Changes to a helical minibinder against a DUF5683 domain-containing protein

The starting design was a 69-residue minibinder with two helices, set against a DUF5683 domain-containing protein from a Marinimicrobia bacterium. All structures and binding changes described here were computational predictions, not observations.

Target sequence: MFTYVETGLLISILGSTTYANILKKNYIAFAVEHAAISSAGKNHKYWVDIGNFKTIEDYNDEHLRNREMDDIYDANLRWSWDWDEDSNRNAFEQKRILSDQMKQVATFGAGAIVLNHMVSAIDALYLMRIGSKKKLSVQPWVPSEMVGVGYSFTVHF

Starting design: DSDDDLKKFFLKMLKVMIKVFKKAVKIILEVDDDEEVAEKVSKLLIELFLYLYYEINNFLIYHNYYYRR

Predicted complex (target, then binder):
Amino acid sequence: MFTYVETGLLISILGSTTYANILKKNYIAFAVEHAAISSAGKNHKYWVDIGNFKTIEDYNDEHLRNREMDDIYDANLRWSWDWDEDSNRNAFEQKRILSDQMKQVATFGAGAIVLNHMVSAIDALYLMRIGSKKKLSVQPWVPSEMVGVGYSFTVHF
Amino acid sequence: DSDDDLKKFFLKMLKVMIKVFKKAVKIILEVDDDEEVAEKVSKLLIELFLYLYYEINNFLIYHNYYYRR
């Protein structure tokens, strides 16, 4: 039970991480082509911002109206973007969101692996405790429902 | 940004999982009655699973609502 769960989680983490990276390469290349951006030296906030605003001017104007002077971009060739069509901006945004979702899947998968290891360690410690008290007894009477994650719950019935 | 929020959330959940693990180990090592150990550990794990389920769902709803559009 625990081994199958960990294997499935590892495959999911590798798959979602790989897919997130492929999507990121694709949406960056797409933005270079359709929003005339320079891809070098950009953080994740930049990719979010260009998906939300048609041009750097639209972004900066909104942030200046909100008095967010520290949150604007220098309007130069390094930071400028100008989407050719809103449909392309939306297609970019959909790919960026999907890439981010795959990152979430990978992160929660890692959390699930940690949780699975902790539960497995607790189960092993409990079984060792019972085994050390029953060194003279054979364990053929362990109920069949004590397989995998169900061990601790079944014992408490 | 959204990557930092995910990291902070993961670390918060990890800290809670570690606290529960330490409590469970302490119960297994220190409580004399096997039935009491089983009851206390299973109760603790059920509470952890419910806490994690609730917190993950709230994070996904709140985070996706404000950062996915």
């Amino acid at each position: 039970m625990f081994t199958y769960v960990e294997t499935g989680l590892l495959i999911s983490i590798l798959g979602s991480t790989t897919y997130a990276n492929i999507l990121k390469k694709n949406y960056i290349a797409f933005a270079v082509e359709h929003a005339a951006i320079s891809s070098a030296g950009k953080n994740h906030k930049y990719w979010v911002d260009i998906g939300n605003f048609k041009t750097i001017e639209d972004y900066n104007d909104e942030h200046l109206r909100n008095r967010e002077m520290d949150d604007i971009y220098d309007a130069n060739l390094r930071w400028s973007w100008d989407w050719d069509e809103d449909s392309n901006r939306n297609a970019f945004e959909q790919k960026r969101i999907l890439s981010d979702q795959m990152k979430q899947v990978a992160t929660f998968g890692a959390g699930a692996i940690v949780l699975n290891h902790m539960v497995s360690a607790i189960d092993a410690l409990y079984l060792m405790r019972i085994g050390s008290k029953k060194k003279l007894s054979v364990q053929p009477w362990v109920p069949s429902e004590m397989v995998g994650v169900g061990y601790s719950f079944t014992v408490h019935f | 940004d959204s990557d930092d929020d995910l990291k902070k959330f993961f670390l918060k959940m990890l800290k809670v999982m570690i606290k529960v693990f330490k409590k469970a180990v302490k119960i297994i090592l220190e409580v004399d009655d096997d039935e009491e150990v089983a009851e206390k550990v299973s109760k603790l794990l059920i509470e952890l699973f419910l806490y994690l389920y609730y917190e993950i769902n709230n994070f996904l709803i709140y985070h996706n609502y404000y950062y996915r559009r």

The binder's first helix lay along a largely hydrophobic helical stretch of the target, with binder F10, L14, M17 and F21 covering the surface from target T107 to I122. From the second helix, I56, F59 and L60 gathered around target F108. The connecting loop met target R129 and K133, while the binder's ends reached target H44 and I97.

Trial 1 introduced V31E and L60I, which together were predicted to have little effect on binding. Position 31, in the loop, hydrogen-bonded to target R129 through its backbone, and glutamate kept that bond. I60 rested against target F108 as leucine had, consistent with a swap between similar hydrophobic side chains. The starting design remained the current lead.

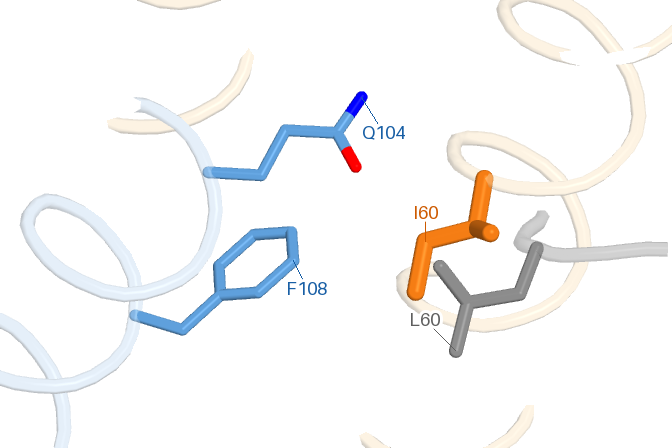
L60I near target Q104 and F108, with the old side chain in gray, the new one in orange and target residues in blue. These views use one predicted model apiece and draw its polar contacts as dashes; some don't hold up in repeat predictions, and the text doesn't count them.

Trial 2 combined D33N, V37Y and A38F, giving a far weaker predicted binder that could not be placed reliably. D33 had only grazed target R129, but V37 and A38, early in the second helix, had both sat against target Y126. Aromatic rings may have crowded that spot, though no change was tested alone. None was kept.

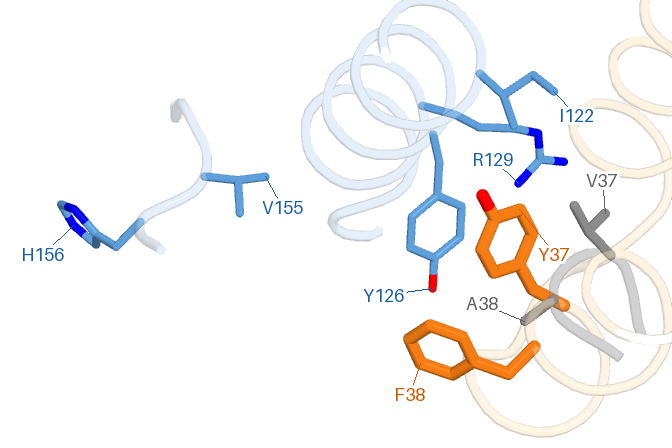
V37Y and A38F with target I122, Y126 and R129.

In trial 3, the F59Y variant, predicted recognition of the target was about equal to that of the current lead. The phenylalanine had leaned on target F108, whereas the more polar tyrosine just brushed target Q104. Binder R69 gained a salt bridge to target E62 and N64 lost its hydrogen bond to target Q104, perhaps an even trade. The change was not kept.

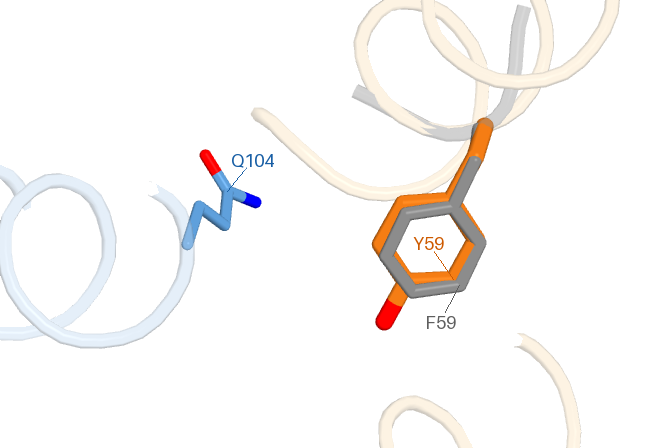
F59Y near target Q104, with the old binder laid onto the new pose.

Trial 4 paired S2P with F59Y and increased predicted affinity. At the start of the first helix, serine had hydrogen-bonded to target H44; proline instead nestled against target H44 and K45. Y59 touched target Q104 and F108 only lightly. Since F59Y alone had been neutral, the gain probably depended on proline, which suits a helix's first turn and offers a compact nonpolar surface. This variant became the current lead.

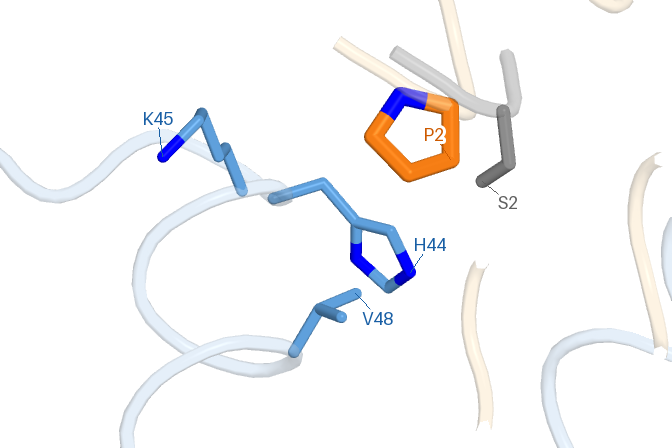
S2P beside target H44, K45 and V48.

Trial 5 introduced V41I and N64V, both in the second helix, and was predicted to impair binding. The longer I41 reached target I122, which valine had hardly met, but binder I28 lost its contact there, suggesting competition for space. Position 64 had no stable contact before or after, and binder Y67 left target V48. Both changes were dropped.

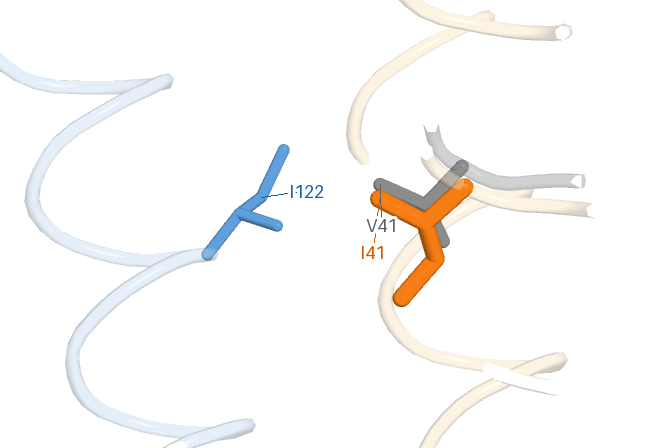
V41I next to target I122.

Trial 6, with D3W and D32W, gave a much weaker predicted binder with no dependable pose. D3 had lain against target H44 and formed a salt bridge with target K103, while the D32 backbone had bonded to target R129 and K133. Bulky, uncharged tryptophans plausibly suited these basic surroundings poorly. The current lead stood.

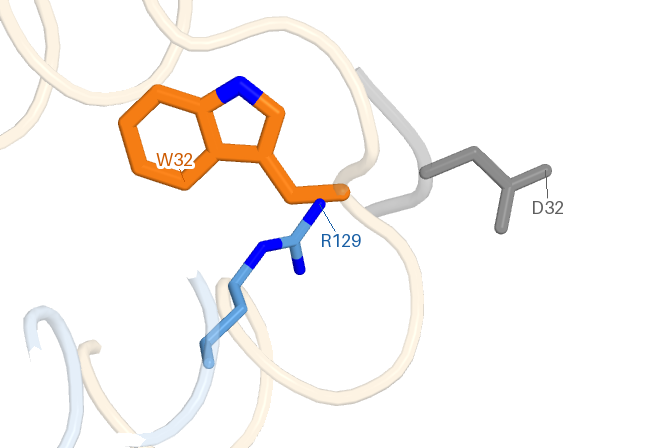
D32W near target R129, with the variant laid onto the earlier design's pose.

In trial 7, which combined D34P and I56E, predicted recognition was far poorer than in the current lead, and the pose was uncertain. D34 had formed salt bridges with target R129 and K133, and I56 had pressed on target F108. The pair thus removed a charge from a basic patch and put one on a hydrophobic patch. It was discarded.

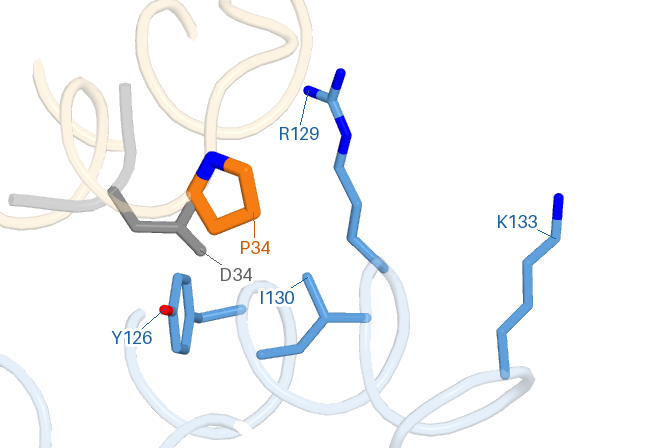
D34P among target Y126, R129, I130 and K133.

Trial 8 made the D34P change alone, and it increased predicted affinity. The salt bridges vanished, leaving proline in light contact with target Y126, I130 and K133. However, binder I28 now met target Y126, and the L29 backbone bonded to target R129 as the D32 backbone let go. Proline may have settled the start of the second helix and the adjoining loop. This result also pointed to I56E as the damaging change in trial 7, probably because it placed a carboxylate against target F108. The variant became the current lead.

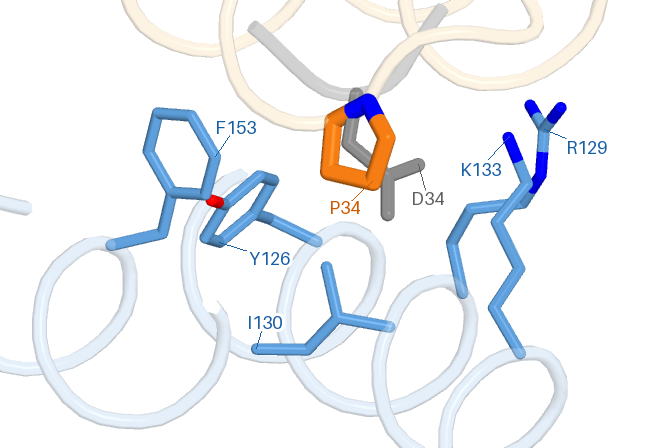
D34P with target Y126, R129, I130, K133 and F153.

Trial 9 introduced E35L, V41A and R69L, which were predicted to impair binding severely. Position 35 had no lasting contact either way, and A41 lost valine's faint touch on target I122. The terminal R69 had lain on target N52 and F53 and paired with target E62; leucine, unable to form that salt bridge, sat by target I97 and D100 instead. Losing this anchor was a plausible but unisolated cause. Nothing was kept.

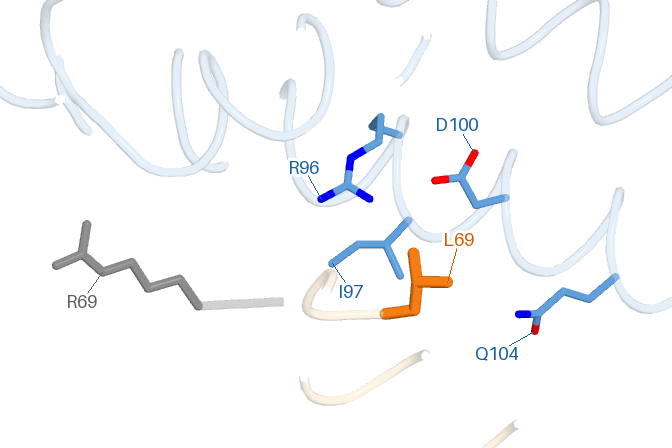
R69L near target R96, I97, D100 and Q104, with the old binder laid onto the new pose.

Trial 10, with F10L and I56F, produced a far weaker predicted binder that lacked a trustworthy pose. F10 had covered target T107 and A110, and I56 had contacted target F108. Both replacements were hydrophobic, so shape was the likelier problem: leucine may have left a gap, or phenylalanine may not have fitted. Neither was carried forward.

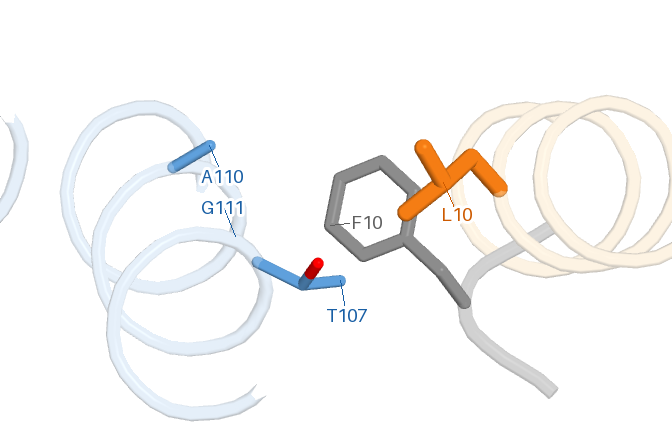
F10L by target T107, A110 and G111.

In trial 11, the D32L, Y59F and R68F variant, predicted recognition was poorer than in the current lead. L32 lost aspartate's salt bridge to target R129, though its backbone bonded there. Position 59 rested on target F108 with either ring. F68 spread beyond arginine's contact with target I97 onto D100, Q101 and Q104, but these polar neighbours may have offered an aromatic ring little. Binder I28 and L29 also lost hold of target R129. The current lead stayed.

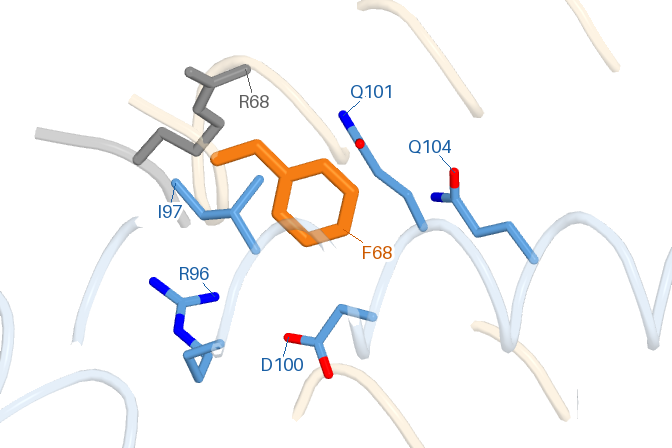
R68F among target R96, I97, D100, Q101 and Q104.

Trial 12 combined K7L, A38K and R68N and increased predicted affinity. Position 7 made no steady contact in either form, and K38 lay against target Y126 as alanine had. N68 kept the contact with target I97 and added a hydrogen bond to target R96, while the binder's Y67 backbone switched from target R96 to N52. A neutral amide plausibly suited R96 better than another arginine, but credit could not be divided. All three changes entered the current lead.

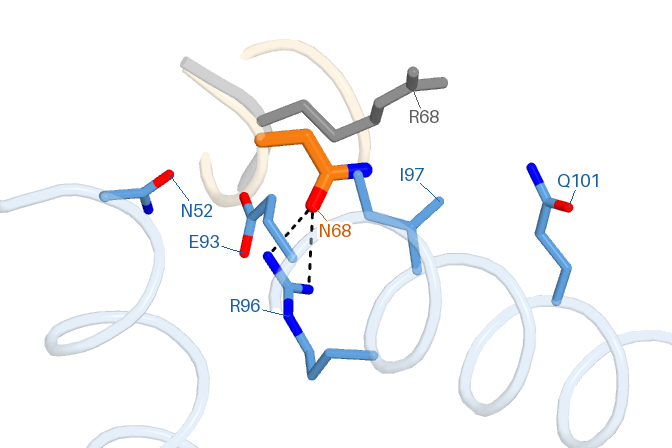
R68N with target N52, E93, R96, I97 and Q101.

Trial 13 introduced V16A and Y67H, which were predicted to impair binding. Position 16 stayed clear of the target. At the end of the second helix, H67 made backbone bonds to target N52 and R96 but lost tyrosine's contact with target V48, perhaps because its ring was smaller and more polar. Binder I18 and Y59 also slipped off target M118 and F108, respectively. The pair was dropped.

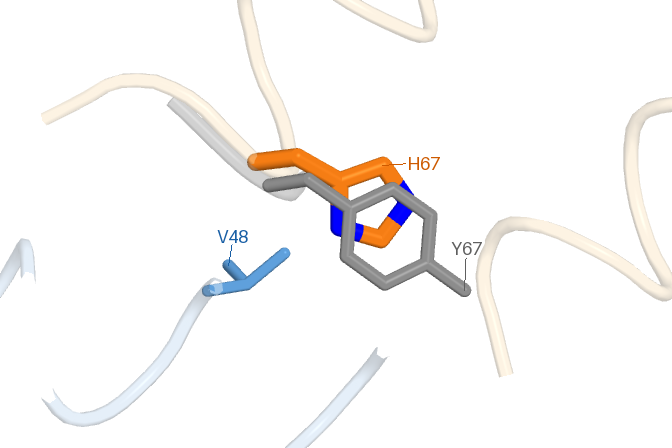
Y67H near target V48.

Trial 14, with P2D, H63N and Y67R, gave a much weaker predicted binder. D2 kept proline's contact with target H44 but not K45, and position 63 remained marginal, near target Q104. R67 abandoned target V48 and N52 for a hydrogen bond to target H44 and a salt bridge to D100, which brought it close to the like charge of target R96. The new polar bonds apparently did not repay the combined losses, and the current lead stood.

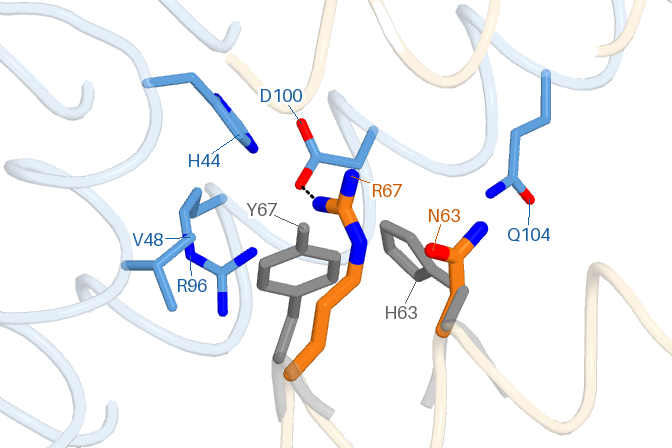
Y67R and H63N with target H44, V48, R96, D100 and Q104.

In trial 15, the D1N, P2S and Y67I variant, predicted recognition was far poorer than in the current lead. N1 lost aspartate's slight contacts with target N43, H44 and K45. S2 traded proline's packing for a hydrogen bond to target H44, and I67 lay on target I97 instead of V48 and N52. Both ends of the binder had been altered, so either could have been responsible. None of the changes was retained.

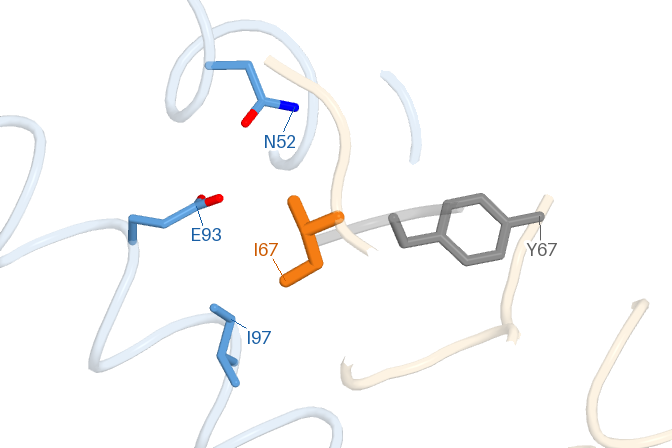
Y67I near target N52, E93 and I97, with the old binder laid onto the new pose.

Trial 16 combined A24L, F49Y and L60F and decreased predicted affinity. L24 met target I122 as alanine had, and F60 added target Q104 to leucine's contact with F108. Y49, however, lost phenylalanine's contact with target L115, possibly because a hydroxyl suited that greasy surface poorly. The changes were not separated, and all were dropped.

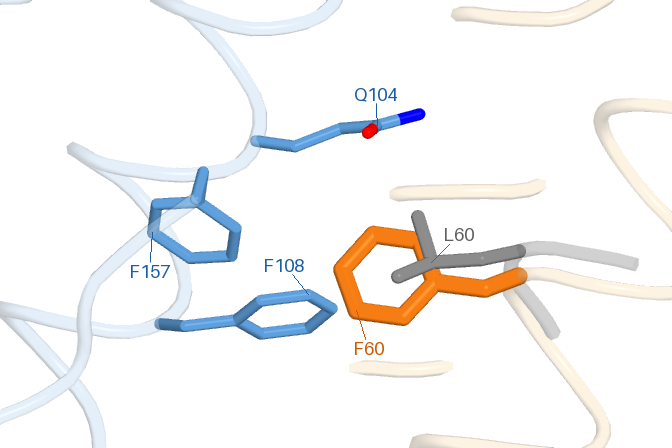
L60F beside target Q104, F108 and F157.

Trial 17 introduced L6G and L45Y, which were predicted to impair binding. Y45 reached target V119 and I122, where leucine had only skimmed I122. G6 lost leucine's contacts with target Q104 and T107, and binder F9, M17 and I18 each lost a hydrophobic contact. Glycine may have loosened the first helix, or tyrosine may have nudged it aside. The current lead was unchanged.

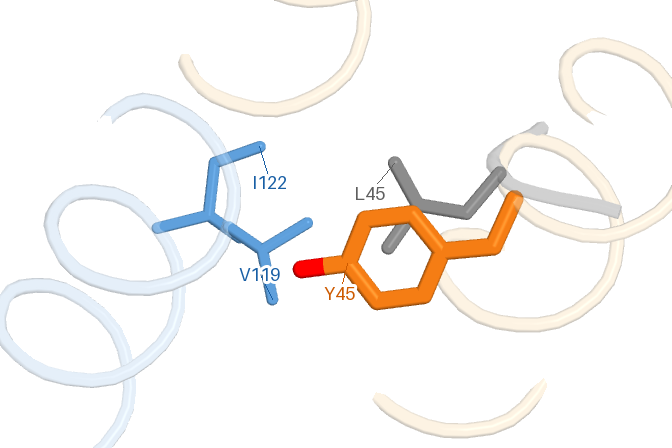
L45Y against target V119 and I122.

Trial 18, with N68E alone, gave a weaker predicted binder. Glutamate still touched target I97 but lost asparagine's hydrogen bond to target R96 and formed no salt bridge in its place. Binder Y67 and R69 both came away from target N52. The longer, charged side chain probably disturbed the seating of the tail, and it was not kept.

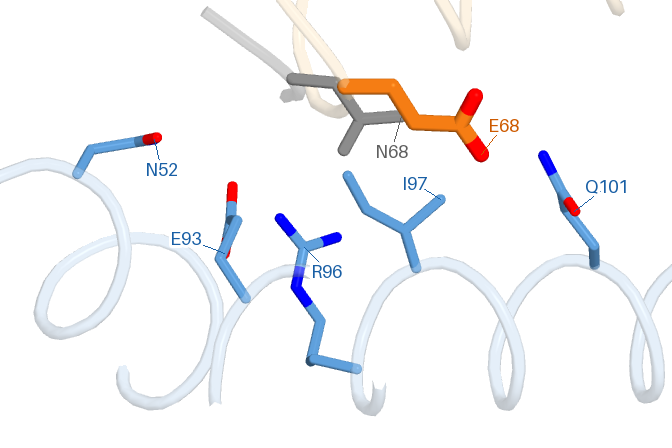
N68E with target N52, E93, R96, I97 and Q101.

The best design overall was that of trial 12, carrying S2P, K7L, D34P, A38K, F59Y and R68N. It was predicted to bind far better than the starting design, with a confidently modelled interface.

Final design: DPDDDLLKFFLKMLKVMIKVFKKAVKIILEVDDPEEVKEKVSKLLIELFLYLYYEINNYLIYHNYYYNR

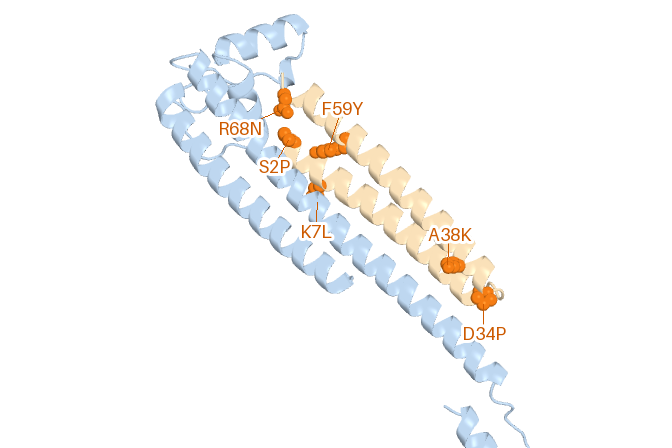
The final complex, with the target in pale blue, the binder in pale orange and side chains that differ from the start as orange spheres.

The predictions favored a continuous hydrophobic face against this target. Binder L6, F10, L14, M17, I18, F21, A24, V25 and I28 covered the stretch from target Q104 to Y126, F49 met target L115, and F9, I56, Y59 and L60 surrounded target F108. Position 56 did best as isoleucine, with negative charge there strongly disfavored, while position 59 accepted either phenylalanine or tyrosine.

Around that face, the predictions favored proline at the helix starts, positions 2 and 34, even at the cost of a hydrogen bond or salt bridges. The best design kept aspartates at 3 and 32 near the target's basic residues. Its tail used Y67 on target V48, a neutral N68 bonded to target R96, and a positive R69 paired with target E62. The predictions argued against glutamate at 68 and, less certainly because changes came in groups, against replacing Y67 or R69, putting glycine at 6, or adding bulky aromatics in and around the loop. Extra contact at one position repeatedly failed to help when established contacts were lost elsewhere.